A loop phenylalanine, with aspartates close by, marks this nanobody's site on LolD, the ATP-binding protein of the lipoprotein-releasing system in Pseudomonadota. All structures and binding outcomes here are computer predictions, not measurements.

Target sequence: MSNLIECRQVSYHYNSGKVETPVLEALNLSISSGESIAILGQSGCGKSTLLNLLGGMSQPSKGEVHLNGANLGKLSEDKITELRAQHLGFVYQFHHLLKDFSALDNVAMPLLIRGDDKQAALTSAGELLSKVGLQDRLDHRPAELSGGERQRVAIARALITQPSCLLADEPTGNLDARNAADVLGLMIELNQAQNSALVMVTHDKKIAQKMQRILILENGQLSES

Starting nanobody: DVQLVESGGGLVQAGGSLGLSCAASGTTSKIYLMGWYRQAPGKQREMVATSFGGKLIKYADSAKGRFTISRDNAKNTVYLQMNSLKPEDTAVYYCNYMAMDQIGLLKDYWGQGTQVTVSS

Predicted structure:
Amino acid sequence: MSNLIECRQVSYHYNSGKVETPVLEALNLSISSGESIAILGQSGCGKSTLLNLLGGMSQPSKGEVHLNGANLGKLSEDKITELRAQHLGFVYQFHHLLKDFSALDNVAMPLLIRGDDKQAALTSAGELLSKVGLQDRLDHRPAELSGGERQRVAIARALITQPSCLLADEPTGNLDARNAADVLGLMIELNQAQNSALVMVTHDKKIAQKMQRILILENGQLSES
Amino acid sequence: DVQLVESGGGLVQAGGSLGLSCAASGTTSKIYLMGWYRQAPGKQREMVATSFGGKLIKYADSAKGRFTISRDNAKNTVYLQMNSLKPEDTAVYYCNYMAMDQIGLLKDYWGQGTQVTVSS
């Protein structure tokens, strides 16, 4: 099996003034195509830091992160950005939708950034929004949507490019229990339909148990559950 | 960092026209959203026009039919052509743009503003 994302002896620390604070210590991780993984840990343990490293949004202090065989540490920022655009989708706890644009526009944006024809991008976005149950909300702005509806738009935006891997950072943490279950189920279903890998960081054991693999992040290291 | 420089403001009589421009400089390879906002004395800042990639354009109701936003991606410059100006268009006009990585992070930059005054 080829590894889609691989961490090789990854360490990370951040600096707060003159103090280095270790977060991850010699971490190894391999993510295969089509795999679903939960990274479970308590708040502040480094879950978001790990996800940022997997997505090439930061570089490790030691070790290497490889995306589709490419060592991200040896690439320019422009090349890393191209690889993210080709292979990765992101869902965050807070949706980051553009407030002055409709749900349809927000979902089409990654295709427009990629250079797709405007009408083709809008058509594809409309079809995906219908699959997330928002066919009657295409022209609505984020302020006109519920929290659960906003997160469904964010999920559609993350998946519109059909990425090889979806990276999710507490994707339902801002939702009540019923909406969280509905949104989580939708995200998993759509991701599986694209045969995309899914890496989710969460503190919630119930959410983590819906993934094929559960990894525990504790004391800067990963272990199998 | 990105720096924004507005130009083109000034005094104009009602019914006249003005063209504003805003050039973005700094280290960014992609600019996804550029727009114009305005703030009249004692009022909150409001959107006038926004453009995403030159392909998705939105206008405030007060601007439709009179104002036209355009952009030159090669120069990282956004323009606002304002026609049929009215005294209520008097405001400081601000250039805004968001640089968005494919990871969805947005960095929000604002210019210093340029005054537009429309006399009766």

Residues are numbered sequentially along each chain, not by an antibody scheme. Each mutant is made from, and compared with, the parent sequence, meaning the best design so far.

The D101E/I103S mutant, in CDR3, is predicted to bind more weakly. In the parent sequence, binder D101 forms a salt bridge with target R84, and binder I103 lies against target M57, R84 and F90. Serine probably fills that largely nonpolar patch poorly, but the mutant cannot be placed reliably, so its contacts are unknown.

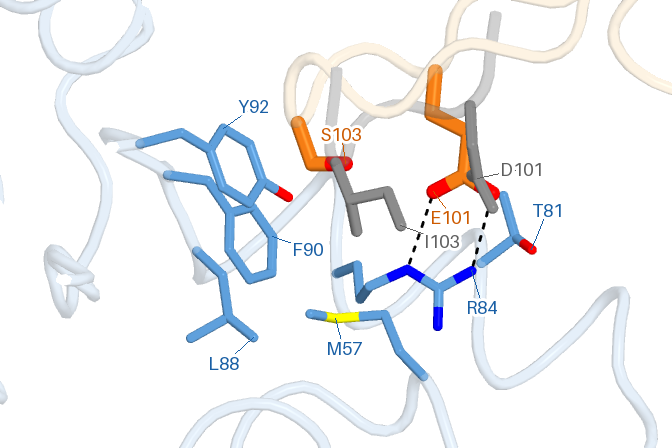
I103S and D101E near target M57, R84 and F90, with old side chains gray, new ones orange and target residues blue. Dashes in these pictures mark polar contacts in a single prediction; the text goes by what most predictions agree on, which may be fewer bonds.

Combining T50G and F52S in CDR2 with L106I in CDR3 has a strongly negative predicted effect. Binder F52 originally covers target F101, M109, L112 and I113, while binder T50 grazes target F101 and binder L106 meets target L98. No dependable pose emerges, though losing the aromatic ring is a plausible cause.

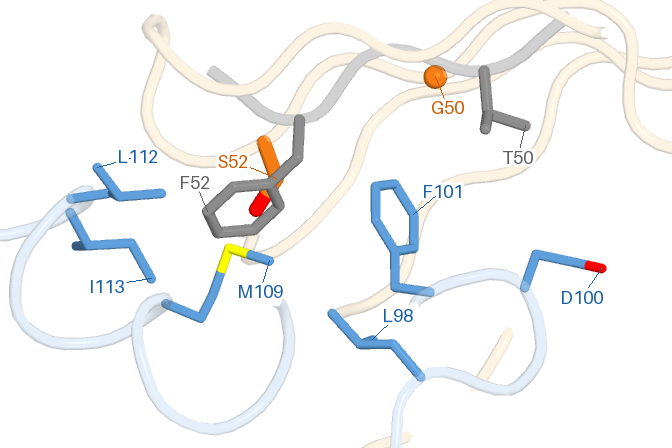
F52S and T50G near target F101, M109, L112 and I113.

With I31N in CDR1 and Q102S in CDR3, the nanobody is predicted to bind much more tightly. Binder N31 reaches target I113, where isoleucine had no steady partner. Binder S102 keeps target A85 but gives up I113, and binder L33 gains target L98. The smaller serine may let CDR1 settle closer. This mutant becomes the parent sequence.

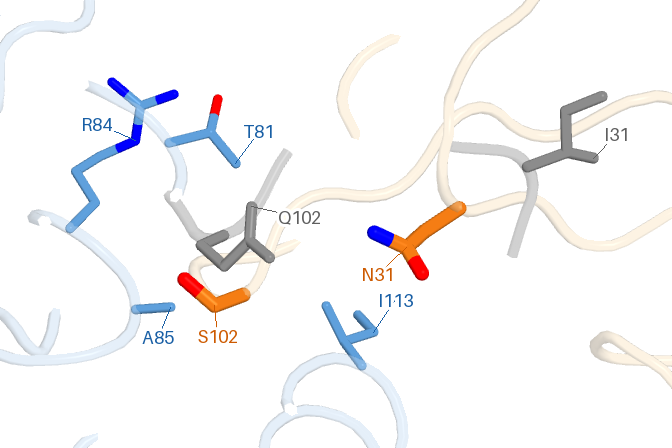
Q102S and I31N near target R84, A85 and I113.

The F52V/L56F/I103L mutant is less likely to bind, by the model. Valine keeps position 52's partners, but binder F56 in CDR2 trades target F101 and D105 for K118. Binder L103 exchanges side-chain packing for a backbone hydrogen bond to target Y92. The pose shifts and the salt bridge to target R84 opens, suggesting that shape matters as well as hydrophobicity.

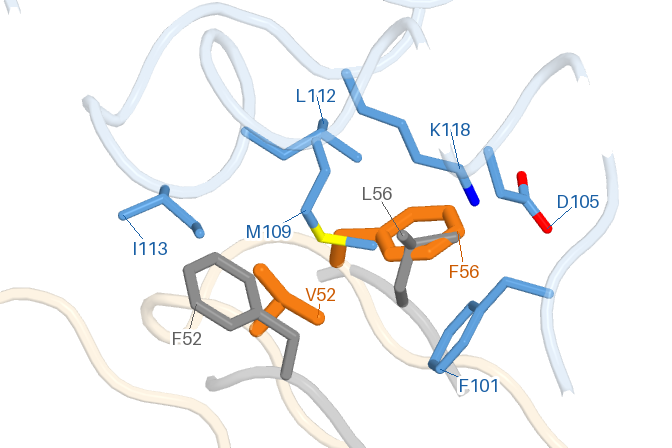
L56F and F52V near target F101, D105, L112 and K118.

For M100I with L105Q, both in CDR3, predicted binding is much weaker. Binder I100 keeps target L98 and adds I113, while position 105 has no stable contact before or after. Binder D101 loses its salt bridge, but the contacts do not readily explain so large a drop.

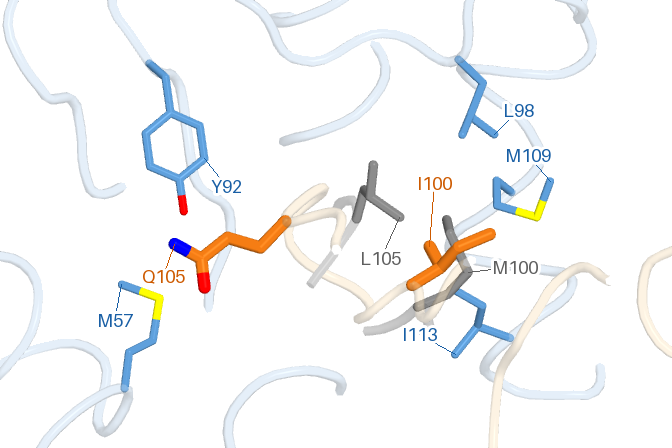
M100I and L105Q near target M57, L98 and I113.

Pairing M100I with I103L leaves predicted binding about the same. Binder position 100 moves from target L98 to the helix residues M109 and I113, while binder L103 holds target M57 and F90 but not R84. Gains and losses may cancel, and the parent sequence stays.

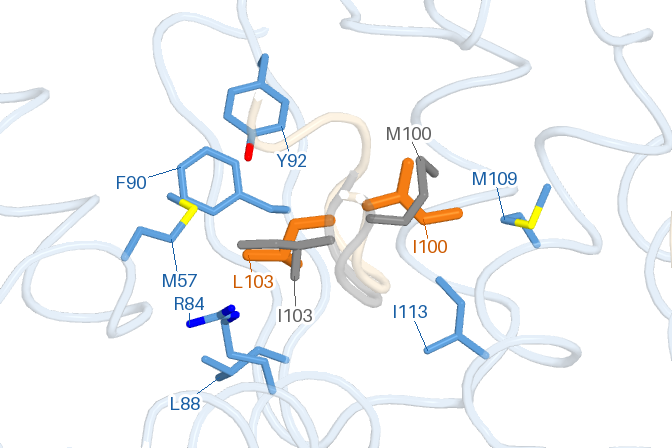
I103L and M100I near target M57, F90, M109 and I113.

The M100I/G104M mutant is predicted to bind more tightly. Where glycine had no lasting contact, binder M104 rests against target M109, P110 and R157, and its backbone hydrogen-bonds to target H96. Binder I100 spans target L98, M109 and I113. The flexible methionine plausibly fills unused space, although it is not tested alone. Both mutations are carried forward.

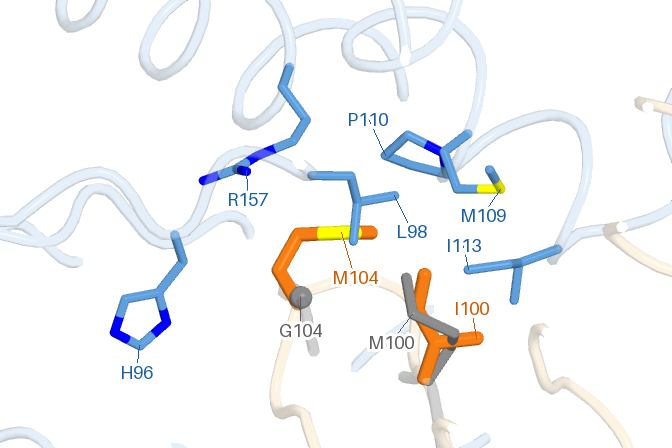
G104M and M100I near target H96, M109, P110 and R157.

Together, D101E and I103L have a roughly neutral predicted effect and are not kept. Binder E101 loses the salt bridge to target R84, which instead hydrogen-bonds to binder S102. Binder L103 retains target M57, R84, F90 and Y92. The salt bridge therefore seems dispensable, at least when the arginine finds another partner.

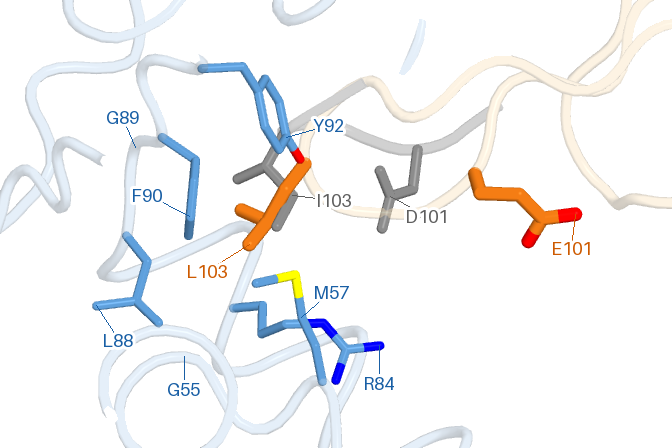
I103L and D101E near target M57, R84, F90 and Y92.

K58L in CDR2, together with I100L, makes binding less likely in the model. Binder L58 still touches target F101 but cannot replace lysine's salt bridge to target D105. Binder L100 keeps target M109 and I113 and lets go of L98. Either the missing charge or the altered branching could be responsible.

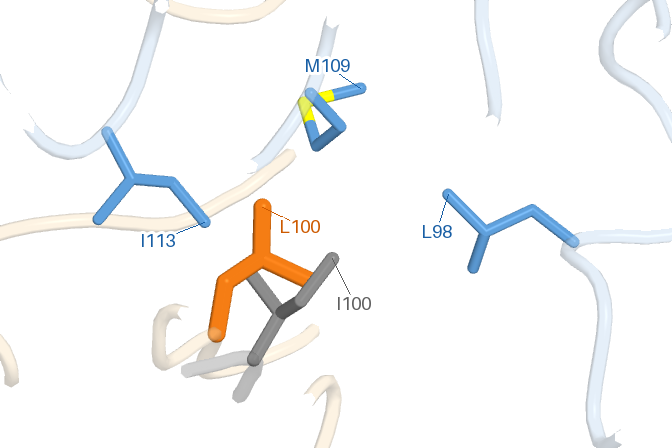
I100L near target L98, M109 and I113.

For L33I in CDR1 with L105Q and L106Q in CDR3, the predicted effect is positive. Binder I33 keeps target L98 and F101, and binder Q105 stays on target M57. Binder Q106 swaps a nonpolar contact with target L98 for a hydrogen bond to the backbone of target H96, which binder M104 releases. The amide may suit this polar spot. All three mutations enter the parent sequence.

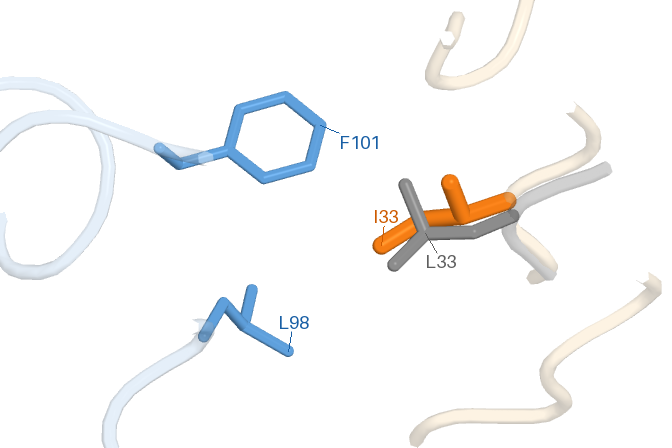
L33I near target L98 and F101.

The N31Y/F52L/L56R mutant is predicted to bind far more weakly. Binder Y31 still meets target I113, but binder L52 keeps only target M109. Binder R56 forms a salt bridge with target D105, yet leaves F101 and L112 and sits near the positive K118. Lost nonpolar coverage and charge repulsion probably outweigh the new ion pair.

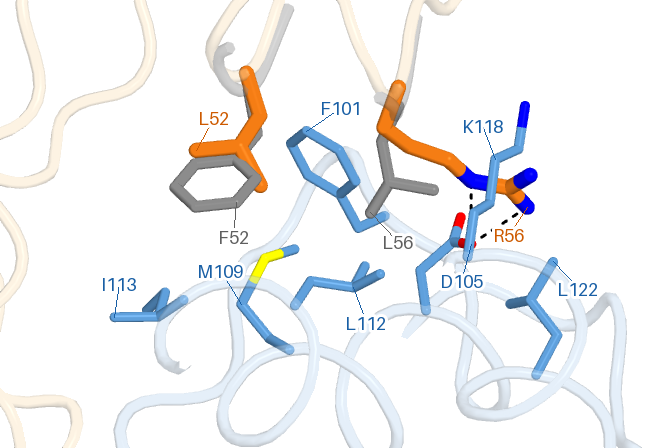
L56R and F52L near target D105, M109, L112 and K118.

Introducing I100L, S102P and M104L has a negative predicted effect. Binder L100 keeps the same partners, but binder P102 moves from target A85 to M57 and R84, which binder I103 loses. Binder L104 leaves target M109, P110 and R157 for F90 and H96. Proline's constrained backbone may be rearranging the loop.

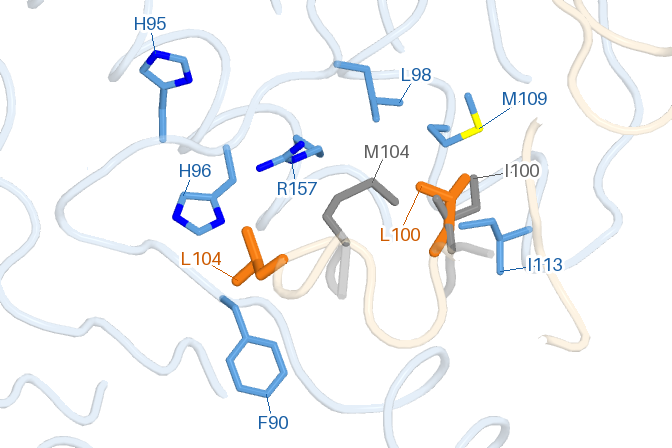
M104L and I100L near target F90, H96, M109 and R157.

The T50S/L56G/D101E mutant is much less likely to bind, by the model. Binder S50 still touches target F101, and binder E101 preserves the salt bridge to target R84. Glycine at 56, however, gives up target F101, D105 and L112. The pose shifts and binder I33 loses its contacts, suggesting that the leucine helps seat the nanobody.

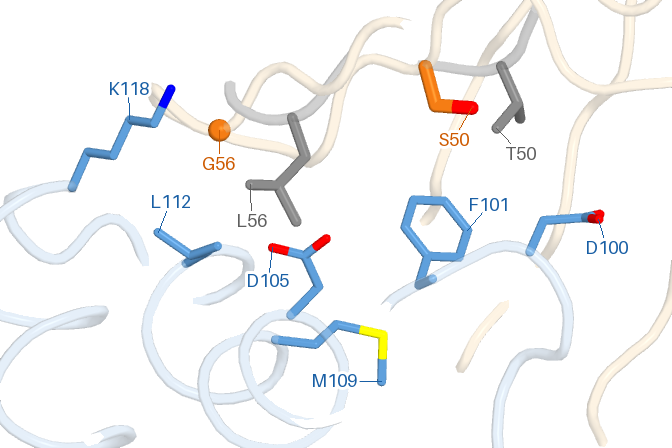
L56G and T50S near target F101, D105 and L112.

With F52A, I100V and S102L, predicted binding is far weaker. Binder A52 reaches only target M109, and binder V100 only target I113. Binder L102 adds target P110, while binder M104 loses both that proline and target M109. The shorter side chains at 52 and 100 probably leave this helix poorly covered.

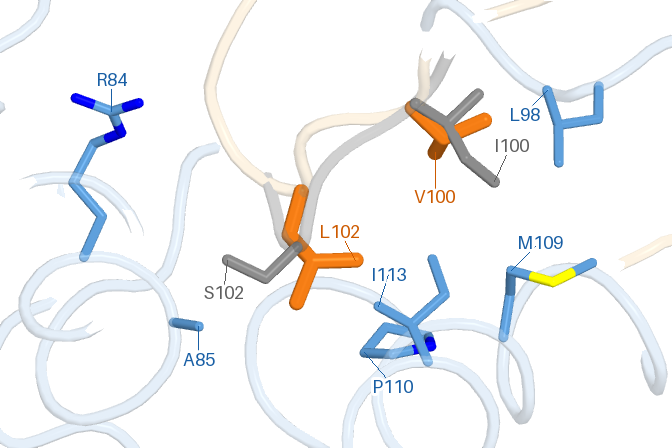
S102L and I100V near target A85, M109, P110 and I113.

The I33Y/I103F mutant is predicted to bind more weakly. Both rings keep the earlier partners, with binder Y33 adding a hydrogen bond to target D100 and binder F103 adding target L88. Elsewhere, binder F52 loses target L112 and I113, and binder I100 loses target M109. The extra bulk may lift the nanobody off that helix.

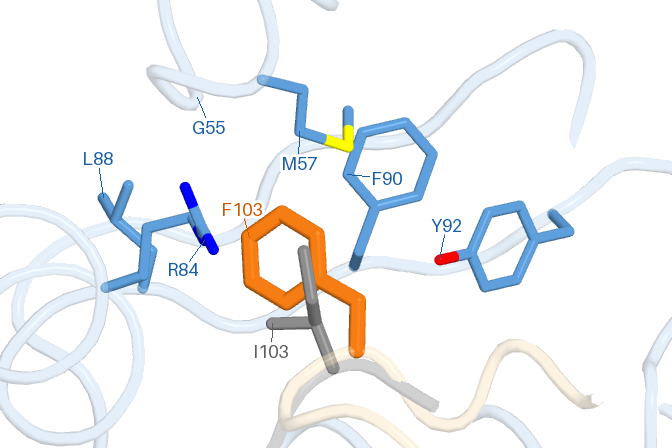
I103F near target M57, R84, L88 and F90.

For L56F, M98I and I103E, the predicted effect is strongly negative. Binder F56 adds target M109 and K118, and binder I98 in CDR3 sits more fully against target L98. Binder E103 hydrogen-bonds to target Y92 but places a charge against target M57 and F90, and binder D101 loses its salt bridge. Burying a carboxylate may cost more than the added contacts return.

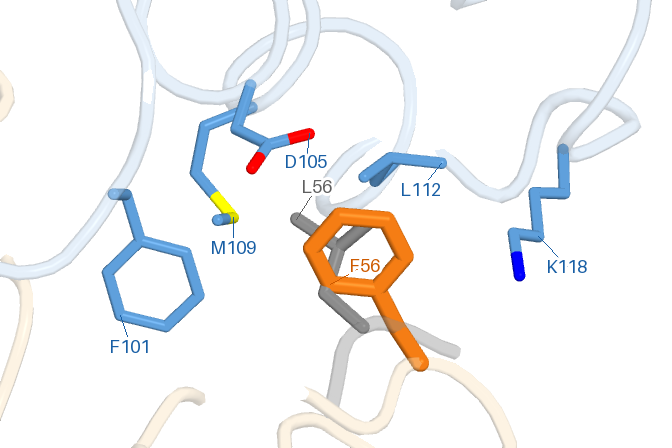
L56F near target F101, D105, M109, L112 and K118.

K55L and L56A in CDR2, with I100T, make binding much less likely in the model. Binder L55 keeps its backbone hydrogen bond to target K118 but loses lysine's bond to the backbone of target L112. Binder A56 only brushes target F101 and K118, and binder T100 scarcely reaches target I113. Both appear too small to replace the previous packing.

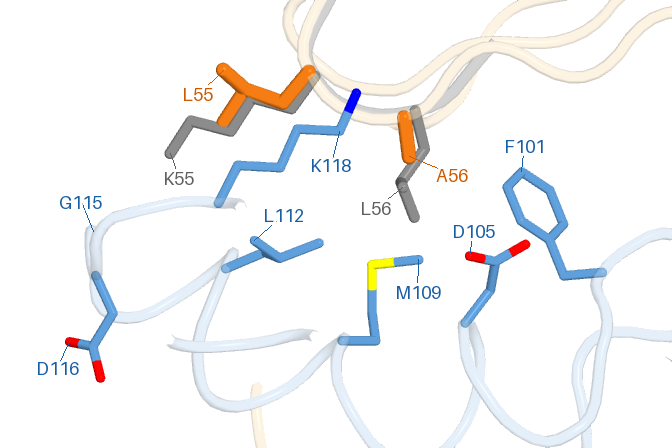
L56A and K55L near target F101, L112 and K118.

The best design overall carries I31N, L33I, M100I, Q102S, G104M, L105Q and L106Q, and is predicted to bind much more tightly than the starting nanobody, with a confidently modelled interface.

Final sequence: DVQLVESGGGLVQAGGSLGLSCAASGTTSKNYIMGWYRQAPGKQREMVATSFGGKLIKYADSAKGRFTISRDNAKNTVYLQMNSLKPEDTAVYYCNYMAIDSIMQQKDYWGQGTQVTVSS

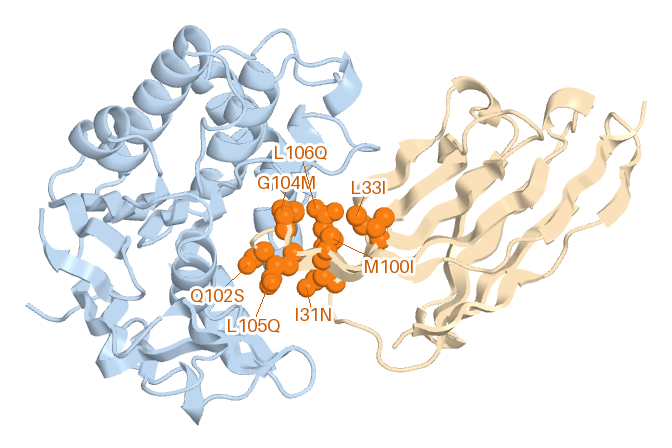
The final complex, with LolD pale blue, the nanobody pale orange and side chains that differ from the start as orange spheres.

Because every mutant combines mutations, preferences at single positions are inferences. The predictions favor close nonpolar coverage of target L98, F101, M109, L112 and I113, supplied by an aromatic ring at binder 52, leucine at 56 and isoleucines at 33 and 100. They also favor isoleucine, or in some settings leucine, at binder 103 against target M57 and F90, and methionine at binder 104 reaching target P110 and R157.

Around this core, the favored binder residues are polar: small N31 and S102, K55 and Q106 bonding to the target backbone, and K58 pairing with target D105. Binder D101 pairs with target R84, although that bridge can be lost without a predicted penalty. The changes to avoid, by these predictions, are shrinking binder 52, 56 or 100, putting arginine or a ring at 56, placing serine or glutamate at 103, and adding rings at 33 and 103 together, even when they bring new contacts.